# Editing a minibinder against a Spirosoma four helix bundle protein

The site on this target, a four helix bundle protein from Spirosoma, posed a mixed chemical problem. Tyrosine, methionine and valine lay among charged side chains, so a binder had to cover nonpolar surface while accommodating both acids and bases.

Target sequence: MSFTKRVRTLSFDSLYQLIDQAHHEINRRQQFIEHVPALRLRDLPLSVRARDLLYRTIAEKKKLVYWQDAEKLNLSETLKLLVAEDWMQIRYKNVKAYDEIRTAFHTYKAPLERYYGNIESNVSV

Starting binder, a helical minibinder of 90 residues: MTESQRVREEDRRKGEELAKGLSPEGQALFREREGIIDQMMALWMKEKALKESGQLTPEAKAEIDAKLAELKKQLREVTKKMREVAKAAQ

Every structure and outcome here came from computational prediction of the interface, not from measurement. Each design was made from, and compared with, the best so far, called the working design. Residues belong to the binder unless marked as the target's.

## V7->A + A42->P + K51->R + E52->D

V7, in helix 1, lay against target R91, Y92 and V95, while A42, K51 and E52, in helix 2, made no lasting contact. The predicted outcome for target engagement was a large improvement, and all four edits were carried forward.

A7 touched only target Y92, and R51 met target R56 despite their like charges. W44 gained target M88 and M45 gained target Y92 and K93, although I37, M40 and K72 lost contacts. Helix 2 may have settled more favorably, but no single edit could be credited.

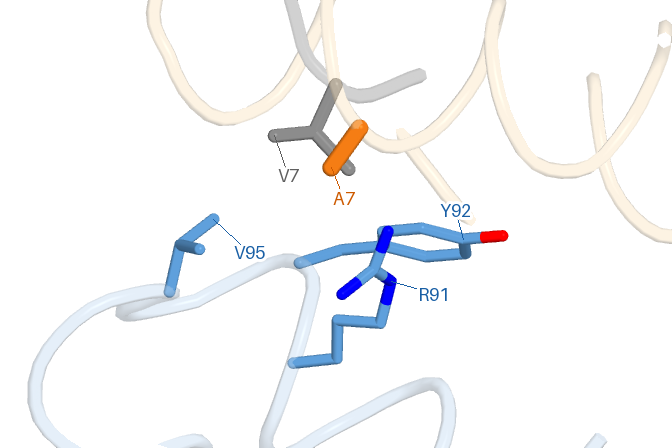
V7->A is shown with the old side chain gray, the new one orange, and target R91, Y92 and V95 blue. These views use one predicted model apiece and draw its polar contacts as dashes; the text counts only contacts that most of the models share.

## A7->I + W44->Y + M45->D + R51->F

A7, W44 and M45 shared target Y92, with W44 also spanning target M88, Q89 and K93, and R51 met target R56. After these edits, predicted affinity was much lower. No reliable pose emerged, perhaps because a smaller ring and a new charge disrupted nonpolar packing.

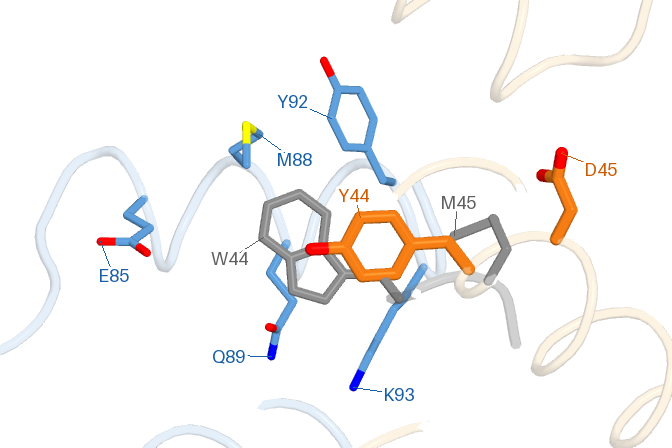
W44->Y + M45->D appear beside target M88, Q89, Y92 and K93.

## E3->Y + S4->M + R51->Q + K61->Y

E3 touched target V95, S4 hydrogen-bonded to the backbone of target Y92, R51 met target R56, and K61 paired with target E60. The computed binding verdict was strongly unfavorable.

The binder shifted. Y3 reached target Y92 and Y61 hydrogen-bonded to target E60, but M4 lost the backbone bond, and Q51 and M45 disengaged. The new contacts apparently could not repay these losses.

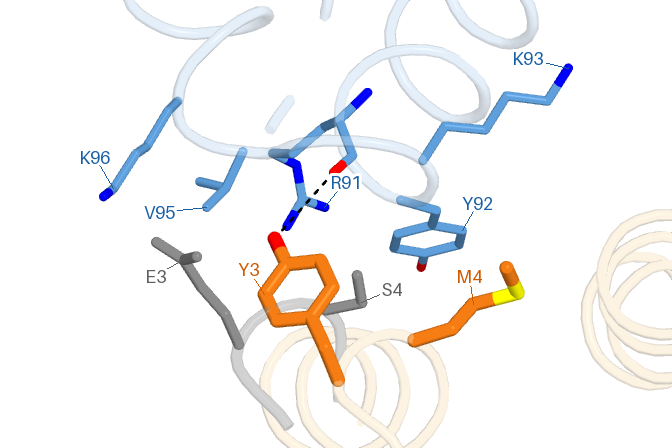
S4->M + E3->Y appear beside target Y92 and V95.

## E3->T + S4->M + I37->L + K61->N

E3, S4, I37 and K61 contacted target V95, Y92, M88 and E60, respectively. The predicted outcome for engagement was a large loss, with no dependable placement. Removing both the serine hydroxyl and the lysine charge may have cost polar anchors.

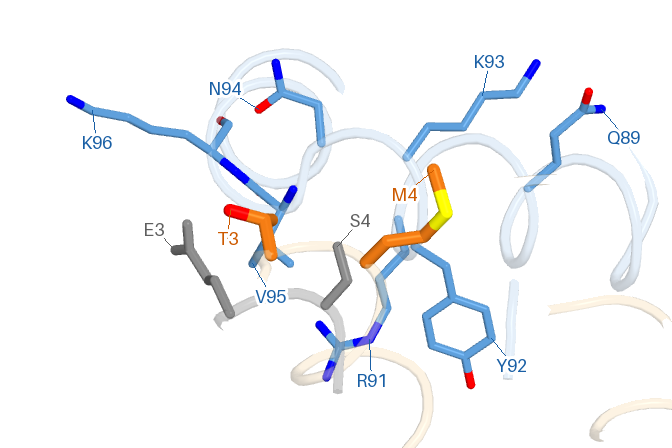
S4->M + E3->T are overlaid on the working design's pose near target Y92 and V95.

## R8->W + I37->M + W44->Q + R51->E

R8 rested on target Y92, I37 on target M88, W44 on both, and R51 on target R56. After the edits, modelled affinity was far lower and the pose uncertain. Glutamine probably could not replace tryptophan's broad nonpolar face.

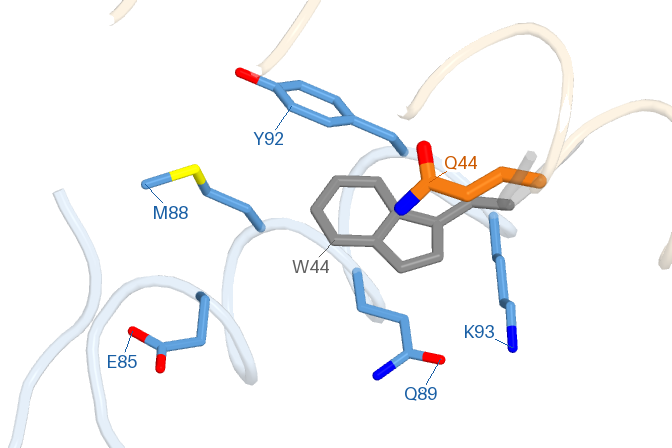
W44->Q is overlaid on the earlier pose near target M88, Q89, Y92 and K93.

## W44->L + K48->A + K72->H + M82->F

W44 and K48 both leaned on target K93, whereas K72 and M82 had no regular partner. The predicted binding verdict was strongly unfavorable. No clear pose remained, possibly because shortening two neighbors on helix 2 removed too much surface.

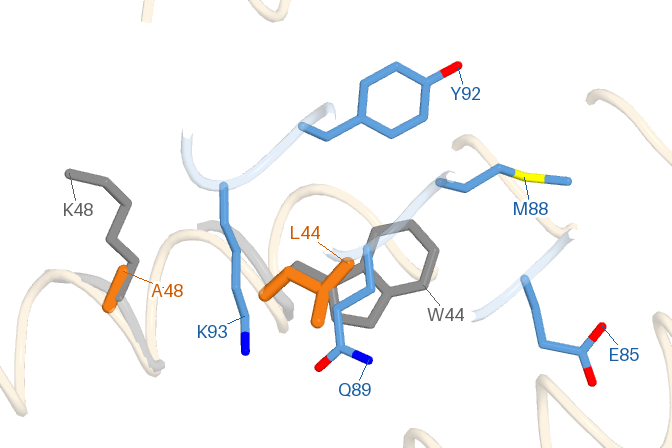
W44->L + K48->A are overlaid on the earlier pose near target Y92 and K93.

## E3->W + S4->M + I37->L + M45->Y

E3 touched target V95, I37 touched target M88, and S4 and M45 met target Y92. The computed outcome for engagement was a large loss. The binder could not be placed reliably, and the added bulk may have crowded the site.

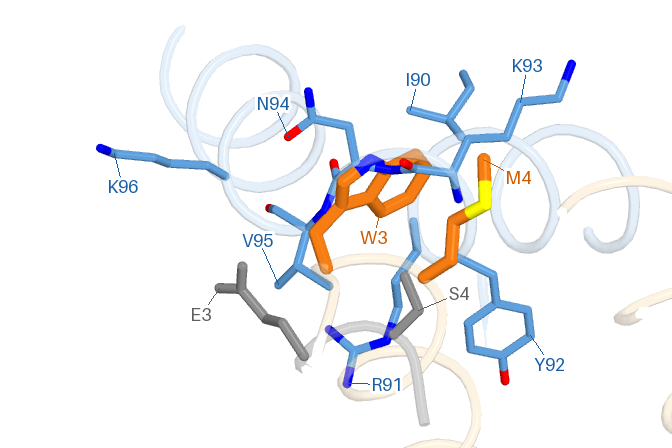
E3->W + S4->M are overlaid on the earlier pose near target Y92, V95 and K96.

## S4->R + A7->D + D11->R + K20->R

S4, A7 and D11 lined target Y92, D11 also formed a salt bridge with target R91, and K20 had no steady partner. After the edits, predicted affinity was much lower, without a trustworthy pose. Reversing the charge at position 11 plausibly turned attraction into repulsion.

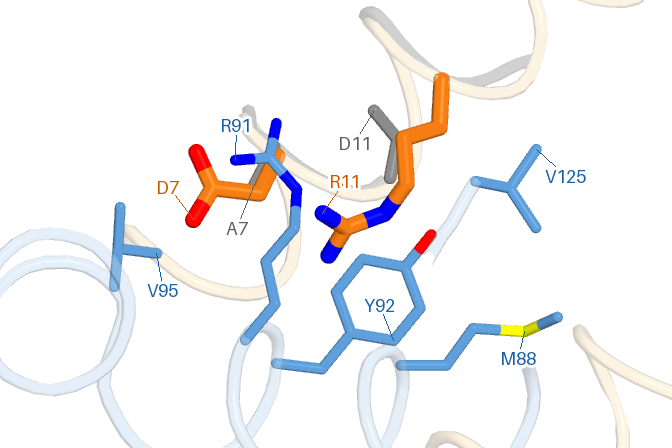
D11->R + A7->D are overlaid on the earlier pose near target R91 and Y92.

## E10->K + R33->T + I37->T + E47->D

E10 paired with target R91 and E47 with target K93. I37 rested on target M88, which R33 only grazed. The modelled binding verdict was strongly unfavorable, and the pose was unresolved. Lysine may have repelled target R91, while threonine offered the methionine less nonpolar surface.

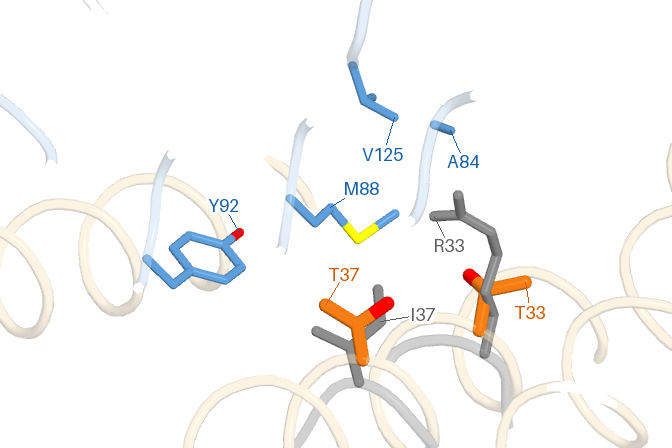
I37->T + R33->T are overlaid on the earlier pose near target A84 and M88.

## E3->F + R8->L + E47->L + R51->K

E3, R8, E47 and R51 contacted target V95, Y92, K93 and R56, respectively. The predicted outcome for engagement was a large loss, with no convincing arrangement. One possible cause was that leucine could not keep the salt bridge to target K93.

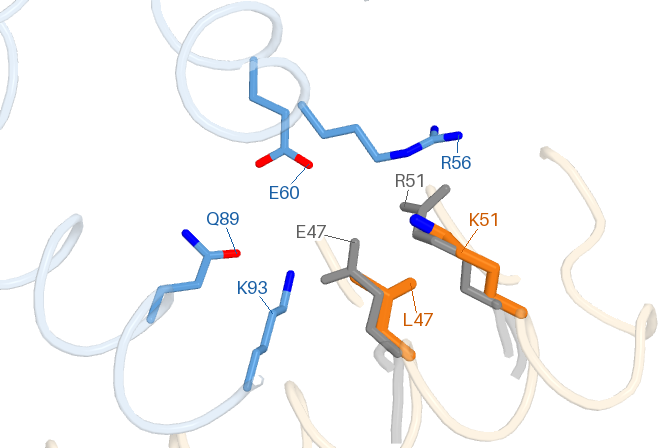
R51->K + E47->L are overlaid on the earlier pose near target R56, E60 and K93.

## A7->I + W44->L + R51->L + R76->K

A7 and W44 shared target Y92, R51 met target R56, and R76, in helix 3, formed a salt bridge with target E85. After the edits, predicted affinity was lower.

I7 added target V95 and L51 kept target R56. L44 lost target M88, which M40 picked up, while M45 disengaged and K76 only brushed target E85. Reduced packing and the missing salt bridge probably outweighed the gains.

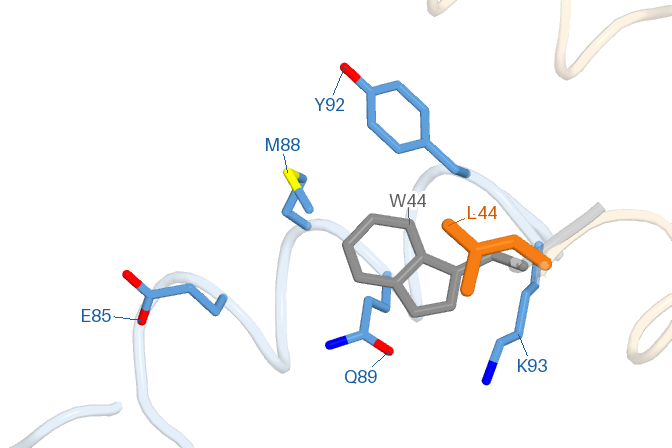
W44->L appears beside target M88, Q89, Y92 and K93.

## E3->Q + R8->Q + D11->Y + L75->K

E3 touched target V95, R8 touched target Y92, D11 bonded to target R91 and Y92, and L75 grazed target E85 and M88. The computed binding verdict was strongly unfavorable. No reliable pose emerged, perhaps because bulky, neutral tyrosine could not reproduce aspartate's bonds.

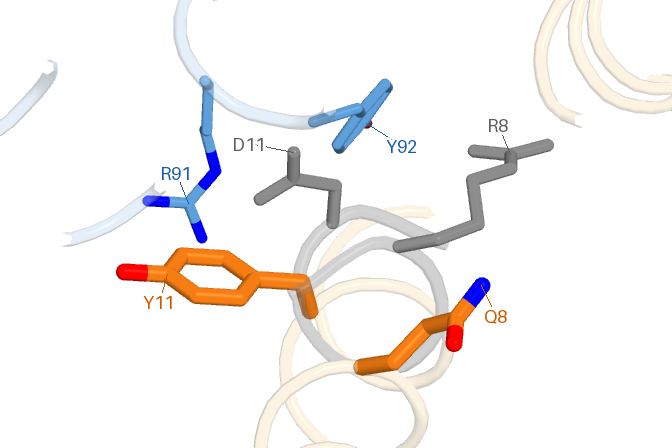
D11->Y + R8->Q are overlaid on the earlier pose near target R91 and Y92.

## E3->D + D11->L + R33->Q + R76->E

D11 and R76 paired with target R91 and E85, while E3 touched target V95 and R33 skimmed target M88. The predicted outcome for engagement was a large loss, leaving the placement uncertain. Neither salt bridge could be kept, and E76 may have repelled target E85.

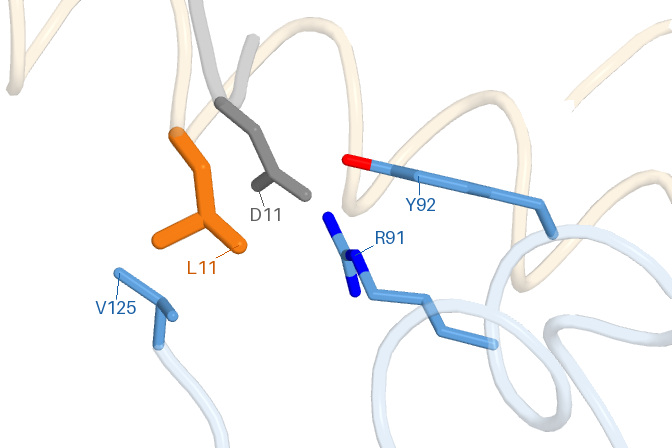
D11->L is overlaid on the earlier pose near target R91 and Y92.

## A7->F + E10->Q + E47->A + L75->N

A7 touched target Y92, E10 and E47 paired with target R91 and K93, and L75 brushed target E85 and M88. After the edits, modelled affinity was far lower, with no dependable pose. Neutralizing two acids likely weakened attraction to this basic patch.

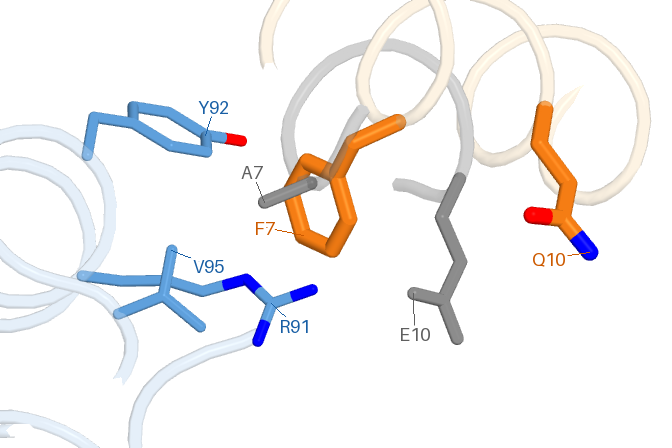
A7->F + E10->Q are overlaid on the earlier pose near target R91, Y92 and V95.

## A7->Y + M45->L + R51->W + K61->P

A7 and M45 touched target Y92, R51 met target R56, and K61 paired with target E60. The predicted binding verdict was strongly unfavorable.

W51 covered target L53 and R56, and D52 gained a salt bridge to target R49. However, Y7 traded target Y92 for target V95, L45 only grazed the target, and P61 made no lasting contact. Gains at the edge seemingly could not offset looser central packing and the lost K61 pairing.

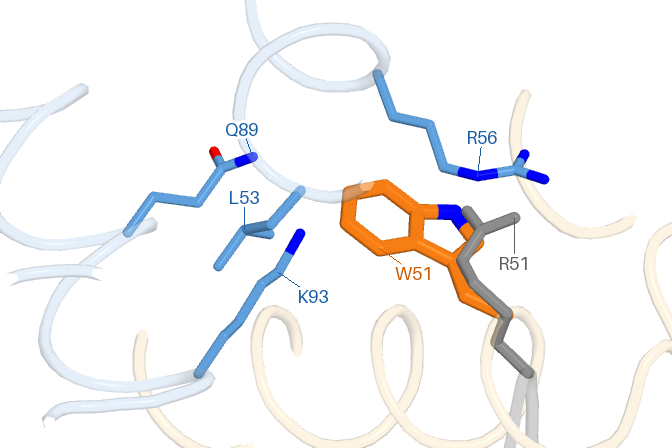
R51->W appears beside target L53 and R56.

## M41->A + E47->D + K48->S + E70->P

E47 paired with target K93 but lay near the like-charged target E60. K48 leaned on target K93, while M41 and E70 had no steady partner. The predicted outcome for engagement was an improvement, and all four edits entered the working design.

A41 touched target Y92, D47 kept the salt bridge without the close approach to target E60, and S48 hydrogen-bonded to the backbone of target K93. D52 paired with target R49, although A7 and M45 lost their packing. Less repulsion and the new bonds may explain the gain. E47->D had also appeared in a much poorer design, so it did not guarantee improvement.

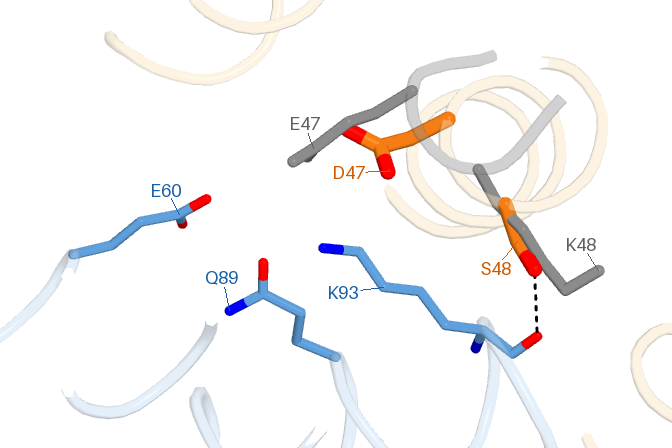
E47->D + K48->S appear beside target E60, Q89 and K93.

## L22->H + W44->L + D47->E + K72->H

W44 spanned target M88, Q89, Y92 and K93, D47 paired with target K93, and K72 touched target E85. L22, in a loop, made no lasting contact. After the edits, predicted affinity was much lower and the pose unresolved. Losing the tryptophan ring probably contributed, and glutamate may have restored repulsion from target E60.

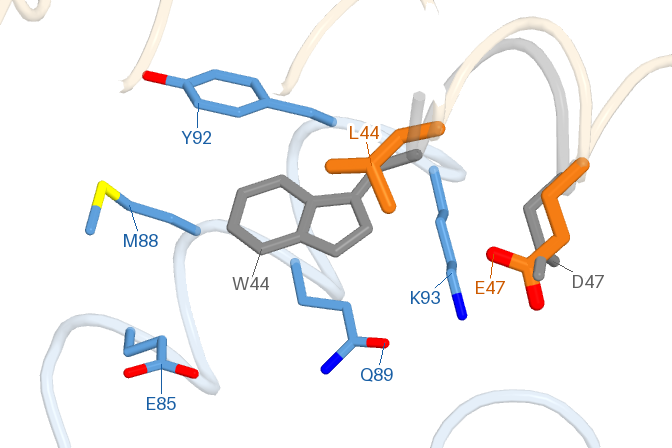
W44->L + D47->E are overlaid on the earlier pose near target M88, Y92 and K93.

## The final design and what the target wants

The best design carried V7->A + M41->A + A42->P + E47->D + K48->S + K51->R + E52->D + E70->P. Its interface was modelled with confidence, and its predicted binding was far better than that of the start.

Final sequence: MTESQRAREEDRRKGEELAKGLSPEGQALFREREGIIDQMAPLWMKDSALRDSGQLTPEAKAEIDAKLAPLKKQLREVTKKMREVAKAAQ

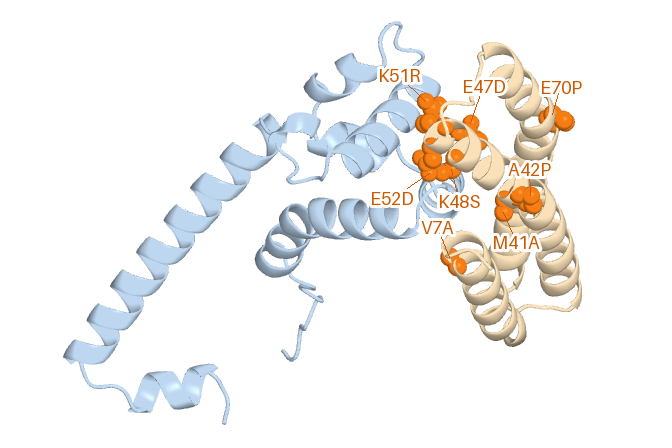
The final complex is shown with the target pale blue, the binder pale orange, and side chains that differ from the start as orange spheres.

The predictions favored a binder that surrounded target Y92. Helix 1 supplied a small hydrogen-bonding side chain at S4, packing from R8, and an acid at D11 that also paired with target R91. Helix 2 supplied the broad aromatic W44 and a small A41, with nonpolar I37 against target M88.

Around this center, they favored short polar side chains, D47 and S48, at target K93, and complementary charges farther out: D52 for target R49, K61 for target E60, and R76 for target E85.

They argued against shrinking W44, enlarging positions 4 or 7, and removing or reversing paired charges. Because every design combined several edits, these preferences were inferred from recurring patterns, and the contacts did not explain whether either retained proline helped.